The target was the Xcc1710-like domain-containing protein from a Gammaproteobacteria bacterium.

Target sequence: MKETYNSLIESVGSGKIQYQGKWYEESLIIGIDKIIYPWKHPGVADLEVSDFESAFEGNTEVILLGTGRKQVFPDTHLVTKILKRGVGIEVMDSKSACRTFNLLVSEYRRPLAMLMLE

Starting minibinder sequence: SKNKFIKKLLKEKKKESRENVKKFKKLRKKVKKGGLSKEEMEEILKEMIEVNEALQKQYQAIVALYDKIEQ

Structure prediction before any mutation:
Amino acid sequence: MKETYNSLIESVGSGKIQYQGKWYEESLIIGIDKIIYPWKHPGVADLEVSDFESAFEGNTEVILLGTGRKQVFPDTHLVTKILKRGVGIEVMDSKSACRTFNLLVSEYRRPLAMLMLE
Amino acid sequence: SKNKFIKKLLKEKKKESRENVKKFKKLRKKVKKGGLSKEEMEEILKEMIEVNEALQKQYQAIVALYDKIEQ
Repeated sequence: MKETYNSLIESVGSGKIQYQGKWYEESLIIGIDKIIYPWKHPGVADLEVSDFESAFEGNTEVILLGTGRKQVFPDTHLVTKILKRGVGIEVMDSKSACRTFNLLVSEYRRPLAMLMLE
Repeated sequence: SKNKFIKKLLKEKKKESRENVKKFKKLRKKVKKGGLSKEEMEEILKEMIEVNEALQKQYQAIVALYDKIEQ
């Protein structure tokens, strides 16, 4: 419960998020014990397994891929490759990804939020 | 009240999601242990995709229910 308060995304809006008292205005990756900012990525259709290496290097249970204002699904082959690495992947708009991150943190899970802003 | 009903739905959806998390973890263990035939691996991946999609819908529903709770 104490870890939950320190790991929650506090605000989401207008192409930015607030996490741990700081505002982030570019795409980023937030995990329990790490932040990658800025996150350089291609568009969703051009994502490759190598773009997810931060999820494979730790104890990530599920990737929350926030694709911006709307949900945009990546290629099905990409999803299969990620699942073969034993990591779940959920695709949603970025606001939903932030809220899902907070839900999973409160459930003592290990999500990795990969958030495309704008 | 409306909030009481929504909180009941939240509790039920969270429970359903936890059961699917358990199922996904079991499937993950089979993948990581290895030793599966190509056909066995394809069947497990099919189940993982289905559970993963169910979880995605469940998380979206839970988030939407939170948005309906009056402040």

All structures and outcomes were computed rather than measured, with each effect judged by comparing predicted interfaces.

## Step 1: R28Q

R28Q was tried on the starting design, which served as the initial template, and predicted binding held about steady. In helix 1, the arginine had rested against target G86. Glutamine kept that contact and added hydrogen bonds to the target backbone at E61 and G86, while binder K14 and K25 formed salt bridges with target E107 and E61, respectively. These extra polar contacts brought no evident net benefit, and R28 was retained.

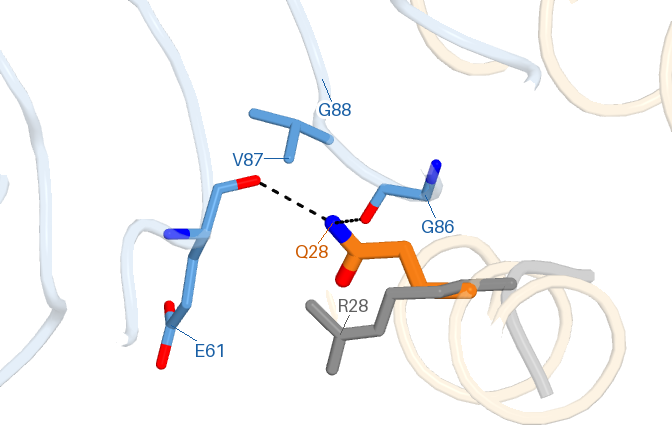
R28Q near target E61, G86, V87 and G88, with the old side chain in gray, the new one in orange and target residues in blue. Throughout, dashed lines are the polar contacts of just the one model drawn; the description keeps to bonds found in a majority of the models.

## Step 2: N52S

As a variant of the template, N52S was predicted to be about as effective a binder. The helix 2 asparagine had lain against target L83 and hydrogen-bonded to the backbone of I89, whereas the shorter serine only grazed L83, I89 and E90. The contacts did not explain why this loss was tolerated. The template was unchanged.

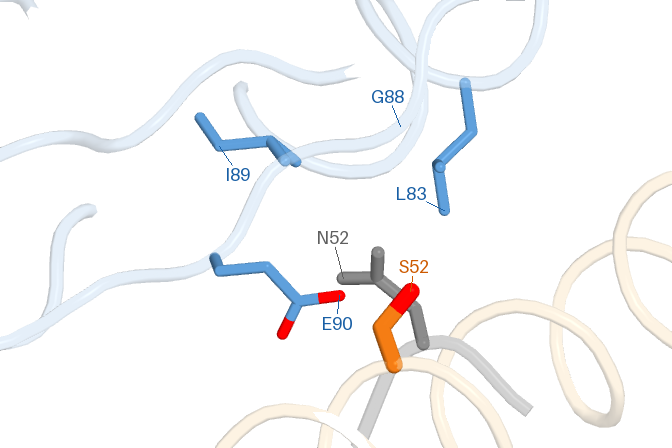
N52S beside target L83, G88, I89 and E90.

## Step 3: F24H

When F24H was assessed, the modelled binder fell far short of the template. From helix 1, phenylalanine had covered target L83, V87 and G88, but histidine made only glancing contact with E61, V87 and G88. The smaller, more polar ring was probably a poor match for this nonpolar patch, and F24 was kept.

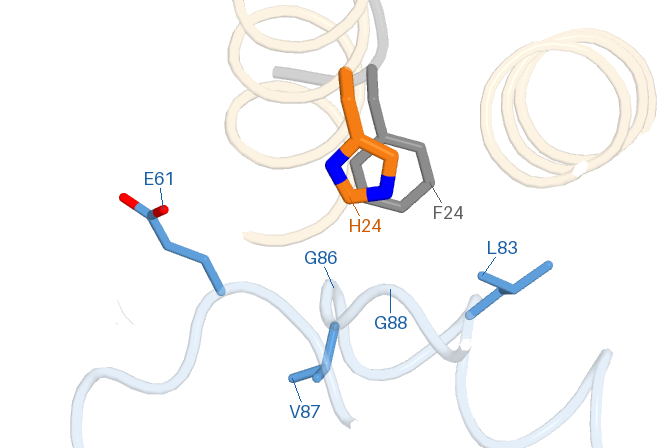
F24H with target E61, L83, V87 and G88.

## Step 4: F24I

With F24I, predicted binding dropped sharply. Isoleucine made no persistent contact with the target, giving up the phenylalanine's packing against L83, V87 and G88. Hydrophobicity alone therefore seemed insufficient, as a short, branched side chain lacks the reach and flat face of a phenyl ring. The substitution was discarded.

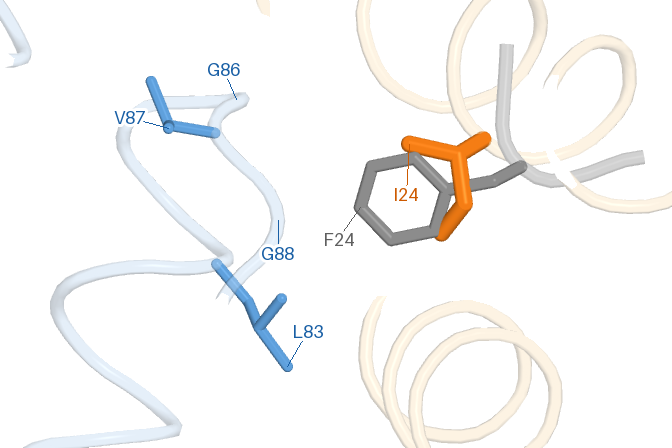
F24I facing target L83, G86, V87 and G88.

## Step 5: L55F

The L55F variant was computed to bind about as well as the template. Leucine, in helix 2, had only brushed target E90, and phenylalanine made similarly faint contact with E90 and R109. The larger ring apparently found little to bury beside these charged residues, and L55 stayed.

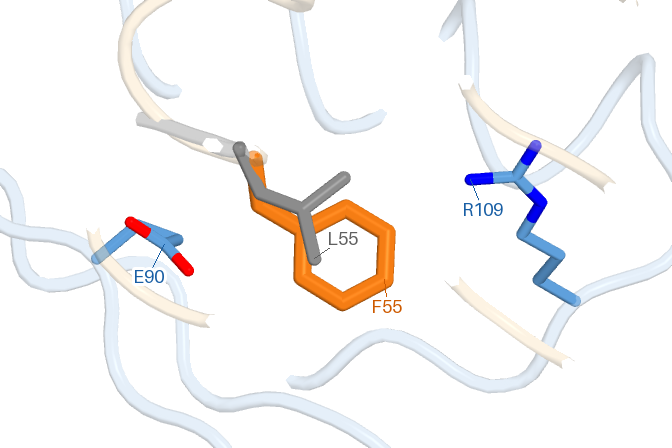
L55F near target E90 and R109.

## Step 6: N52Y

On assessment, N52Y greatly underperformed the template in the prediction. Asparagine had fitted against target L83 and bonded to the I89 backbone. With tyrosine, the binder could not be placed reliably, so no new contacts could be assigned. Since serine had been tolerated, the site may simply lack room for a large ring. N52 was retained.

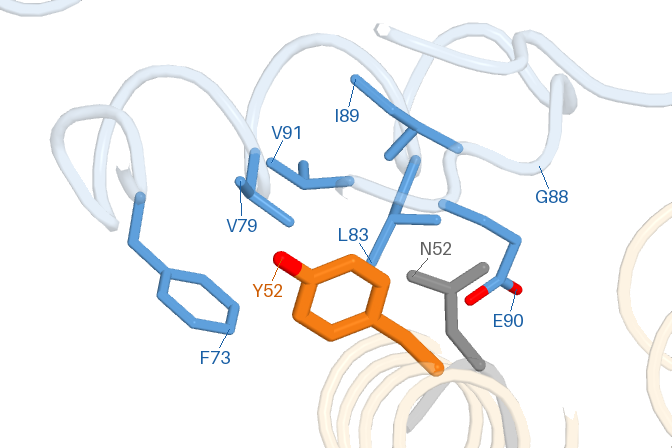
N52Y among target F73, V79, L83, I89 and V91.

## Step 7: Q56I

Q56I was tried, and modelled binding fell steeply. The helix 2 glutamine had contacted target F73, E90 and V91, hydrogen-bonding to the V91 backbone and, through its own backbone, to E90. Isoleucine kept only the packing against E90. Its side chain cannot form hydrogen bonds, which probably left the target strand without a polar partner at V91. The template kept Q56.

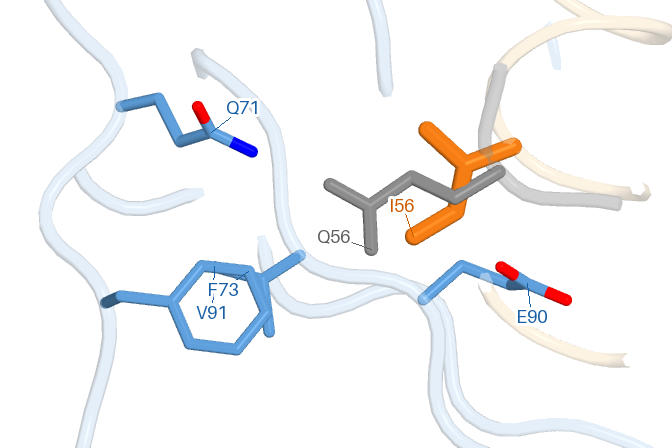
Q56I with target Q71, F73, E90 and V91.

## Step 8: I49L

As a variant of the template, I49L was a stronger predicted binder. Both side chains met target L83 from helix 2, so leucine's different branching may have improved the fit, or its greater helix propensity may have helped. Elsewhere, binder K14 paired with target E107, and binder Y59 reached target L103.

Binder Q56 lost its packing against target F73 and V91 and its backbone bond to E90, yet still bonded to the V91 backbone. That bond thus looked like the important loss in step 7. The I49L variant became the template.

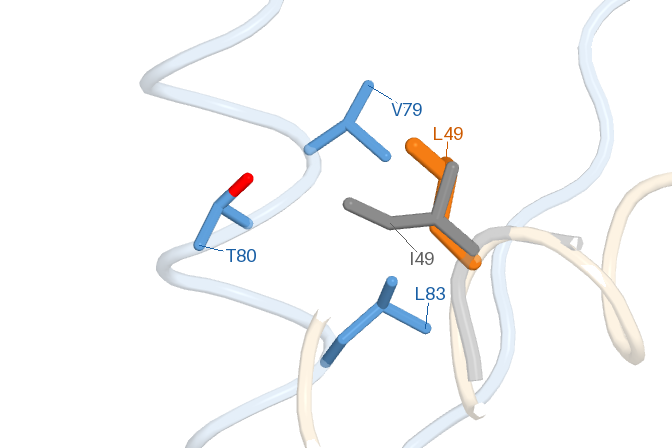
I49L beside target V79, T80 and L83.

## Step 9: R18V

When R18V was assessed, the binder was predicted to underperform the new template. The helix 1 arginine had formed a salt bridge with target E107, whereas valine, short and uncharged, had no lasting target contact. The bridge from binder K14 to the same glutamate apparently could not compensate. R18 was kept.

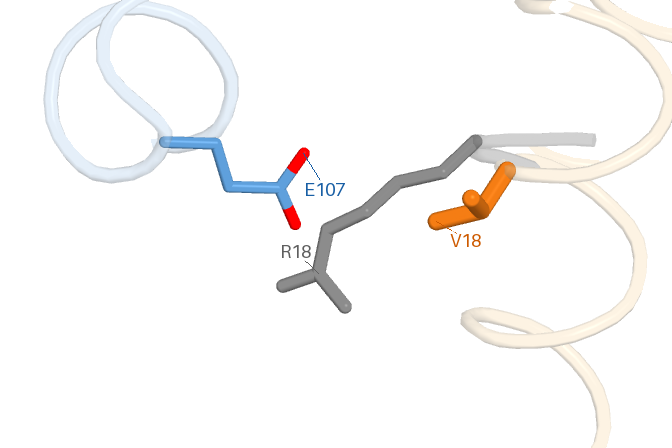
R18V opposite target E107.

## Step 10: M48Y

M48Y lowered computed binding. Methionine, in helix 2, had only skimmed target L83, while tyrosine pressed against L83 and I89 and hydrogen-bonded to the I89 backbone. However, the binder shifted on the target: its F24 left target L83 and V87, and its R18 lost the bridge to E107. The local gains probably came at the expense of these established contacts, and the substitution was dropped.

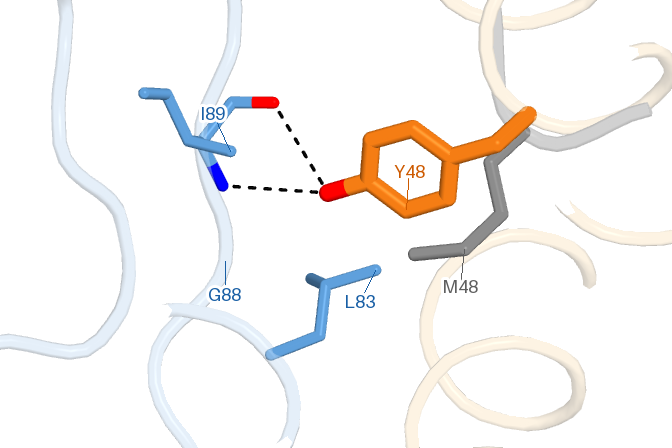
M48Y near target L83, G88 and I89, with the old binder superimposed on the new pose.

## Step 11: V63Y

The V63Y variant was predicted to be a much weaker binder than the template. Both valine and tyrosine lay against target R99 from helix 2, although binder Q56 no longer packed against target E90. The bulky ring may have disturbed the seating of the helix, but the contacts did not account for so large an effect. V63 remained.

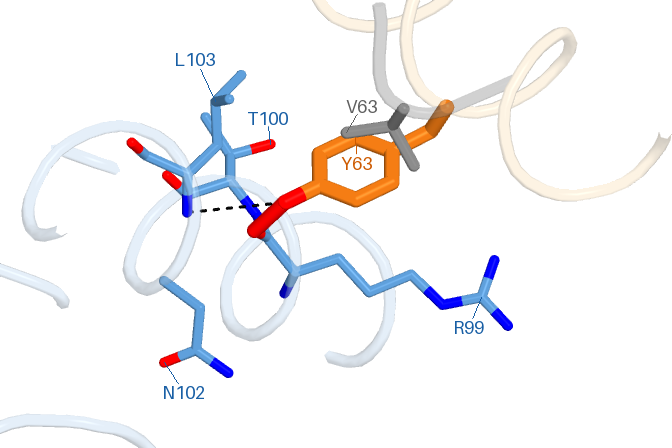
V63Y with target R99, T100, N102 and L103.

## Step 12: L55I

Assessed against the template, L55I performed worse in the model. Like leucine, isoleucine scarcely reached target E90, but binder Y59 lost its contact with target L103. Given that phenylalanine had been tolerated, the cost may have come from β-branching, which is less favorable in a helix. The substitution was not kept.

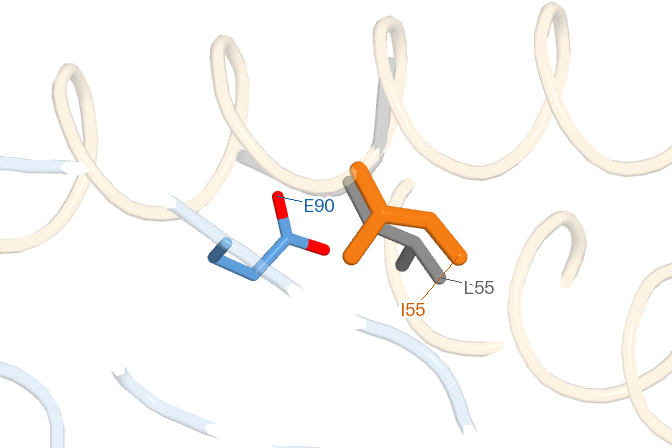
L55I near target E90.

## Step 13: K25R

K25R was tried, and predicted binding rose. Lysine, in helix 1, had made only marginal contact with target E61. Arginine formed a salt bridge with E61 and a hydrogen bond to the backbone of target Y108, while binder R28 gained a bond to the backbone of target T60. As the charge was unchanged, the benefit probably came from the guanidinium group's reach and ability to engage several acceptors. K25R joined I49L in the template.

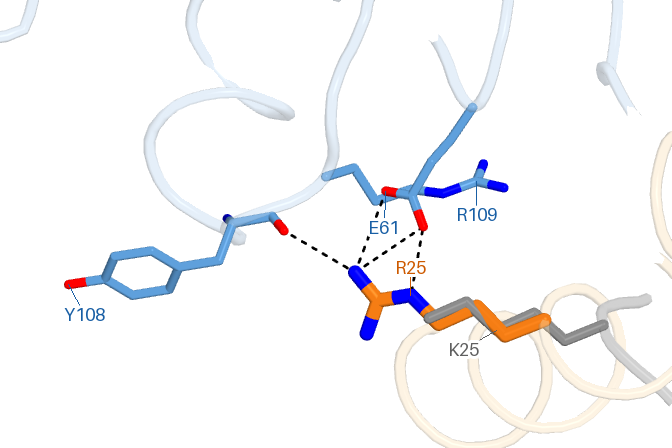
K25R with target E61, Y108 and R109.

## Step 14: F24Y

As a variant of this template, F24Y was a far weaker predicted binder. Tyrosine hydrogen-bonded to the target backbone at E61 and G88 and still lay against G88, but it lost phenylalanine's contacts with L83 and V87. Binder N52 also lost its bond to target I89. Satisfying the hydroxyl probably drew the ring off the nonpolar patch, echoing the packing lost with histidine and isoleucine. F24 was retained.

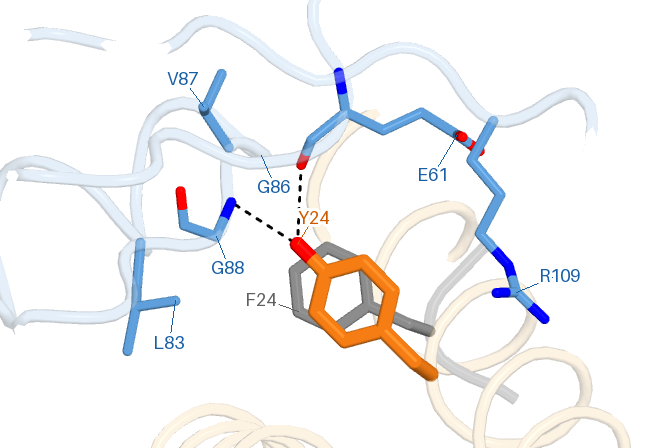
F24Y among target E61, L83, V87, G88 and R109.

## Step 15: V63L

When V63L was assessed, the modelled binder performed much like the template. Leucine preserved valine's contact with target R99, hydrogen-bonded to it through the binder backbone and reached target L103. Binder Q60 also bonded to target T100. The site thus seemed to accept a modestly larger aliphatic residue, unlike tyrosine, without profiting from it. The template kept valine.

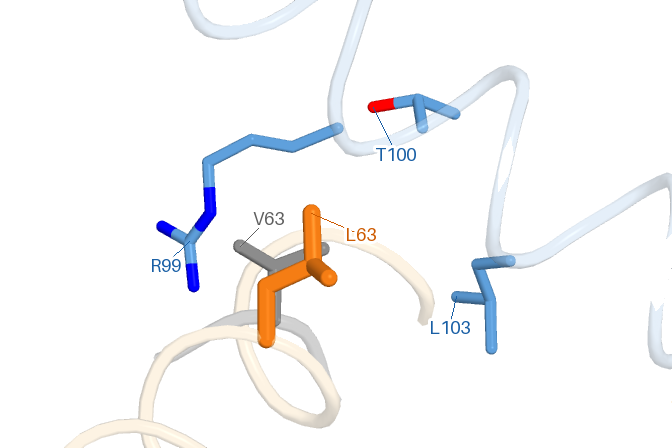
V63L beside target R99, T100 and L103.

## Step 16: R25H

With R25H, predicted binding dropped. Histidine only grazed target E61, forfeiting arginine's salt bridge there and its bond to the Y108 backbone. The bond from binder R28 to target T60 disappeared too. Histidine is shorter and mostly neutral, so the result supported the inference that this position benefits from both reach and charge. R25 stayed.

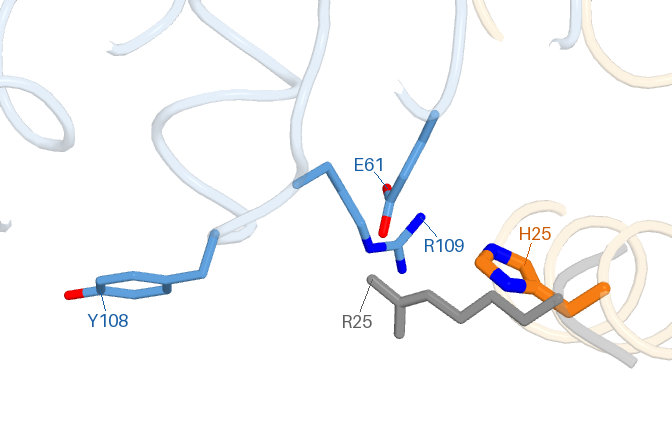
R25H facing target E61, Y108 and R109.

## Step 17: K32R

The K32R variant was computed to be roughly as effective as the template. At this helix 1 position, both lysine and arginine made only slight contact with target R85. In contrast to position 25, the neighbor was positively charged, which presumably left arginine little to gain. The template was unchanged.

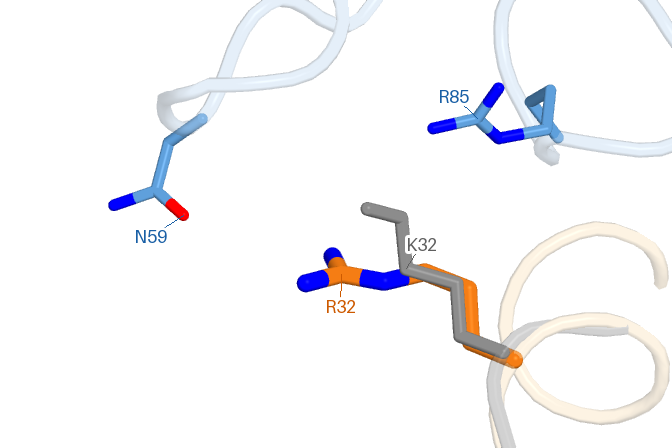
K32R near target N59 and R85.

## Step 18: Y59D

On assessment, Y59D outperformed the template in the prediction. The helix 2 tyrosine had lain across target E90, T100, L103 and L104 and hydrogen-bonded to R109. Aspartate kept only the E90 packing, bringing like charges together, but formed a salt bridge with R109. Meanwhile, binder V63 gained contact with target T100 and L103. The new ion pair and this repacking plausibly outweighed both the repulsion and the loss of the ring. Y59D was carried forward.

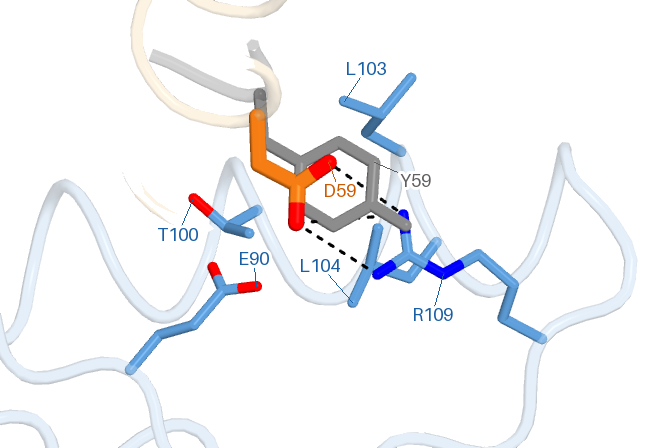
Y59D with target E90, T100, L103, L104 and R109.

## Final design

The best design was I49L/K25R/Y59D. It was predicted to bind far better than the starting design, and its interface was modelled with confidence.

Final sequence: SKNKFIKKLLKEKKKESRENVKKFRKLRKKVKKGGLSKEEMEEILKEMLEVNEALQKQDQAIVALYDKIEQ

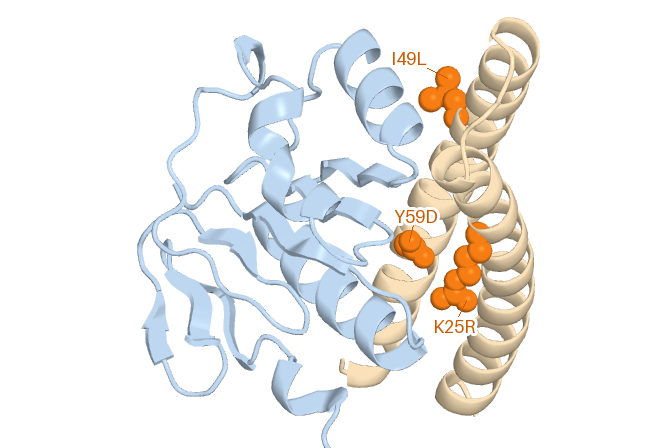
The final complex, with the target in pale blue, the binder in pale orange and side chains that differ from the start as orange spheres.

## What the predictions favored

The predictions favored nonpolar packing around target L83, flanked by salt bridges and by hydrogen bonds to the target backbone. On binder helix 1, position 24 called for phenylalanine against target L83, V87 and G88. Arginine was preferred at position 18, opposite target E107, and at position 25, where it linked target E61 and the Y108 backbone.

On helix 2, the predictions favored leucine at 49 against target L83, glutamine at 56 bonding to the target V91 backbone, and aspartate at 59 paired with target R109. Position 52 accepted a small polar residue, asparagine or serine, and position 63 an aliphatic one, valine or leucine, beside target R99.

Predicted binding suffered most when F24 or Q56 was replaced or tyrosine was placed at 52 or 63. Valine at 18, histidine at 25, tyrosine at 48 and isoleucine at 55 were also disfavored. Extra hydrogen bonds were no guarantee of improvement, particularly when they came with the loss of binder position 24's packing against target L83 and V87.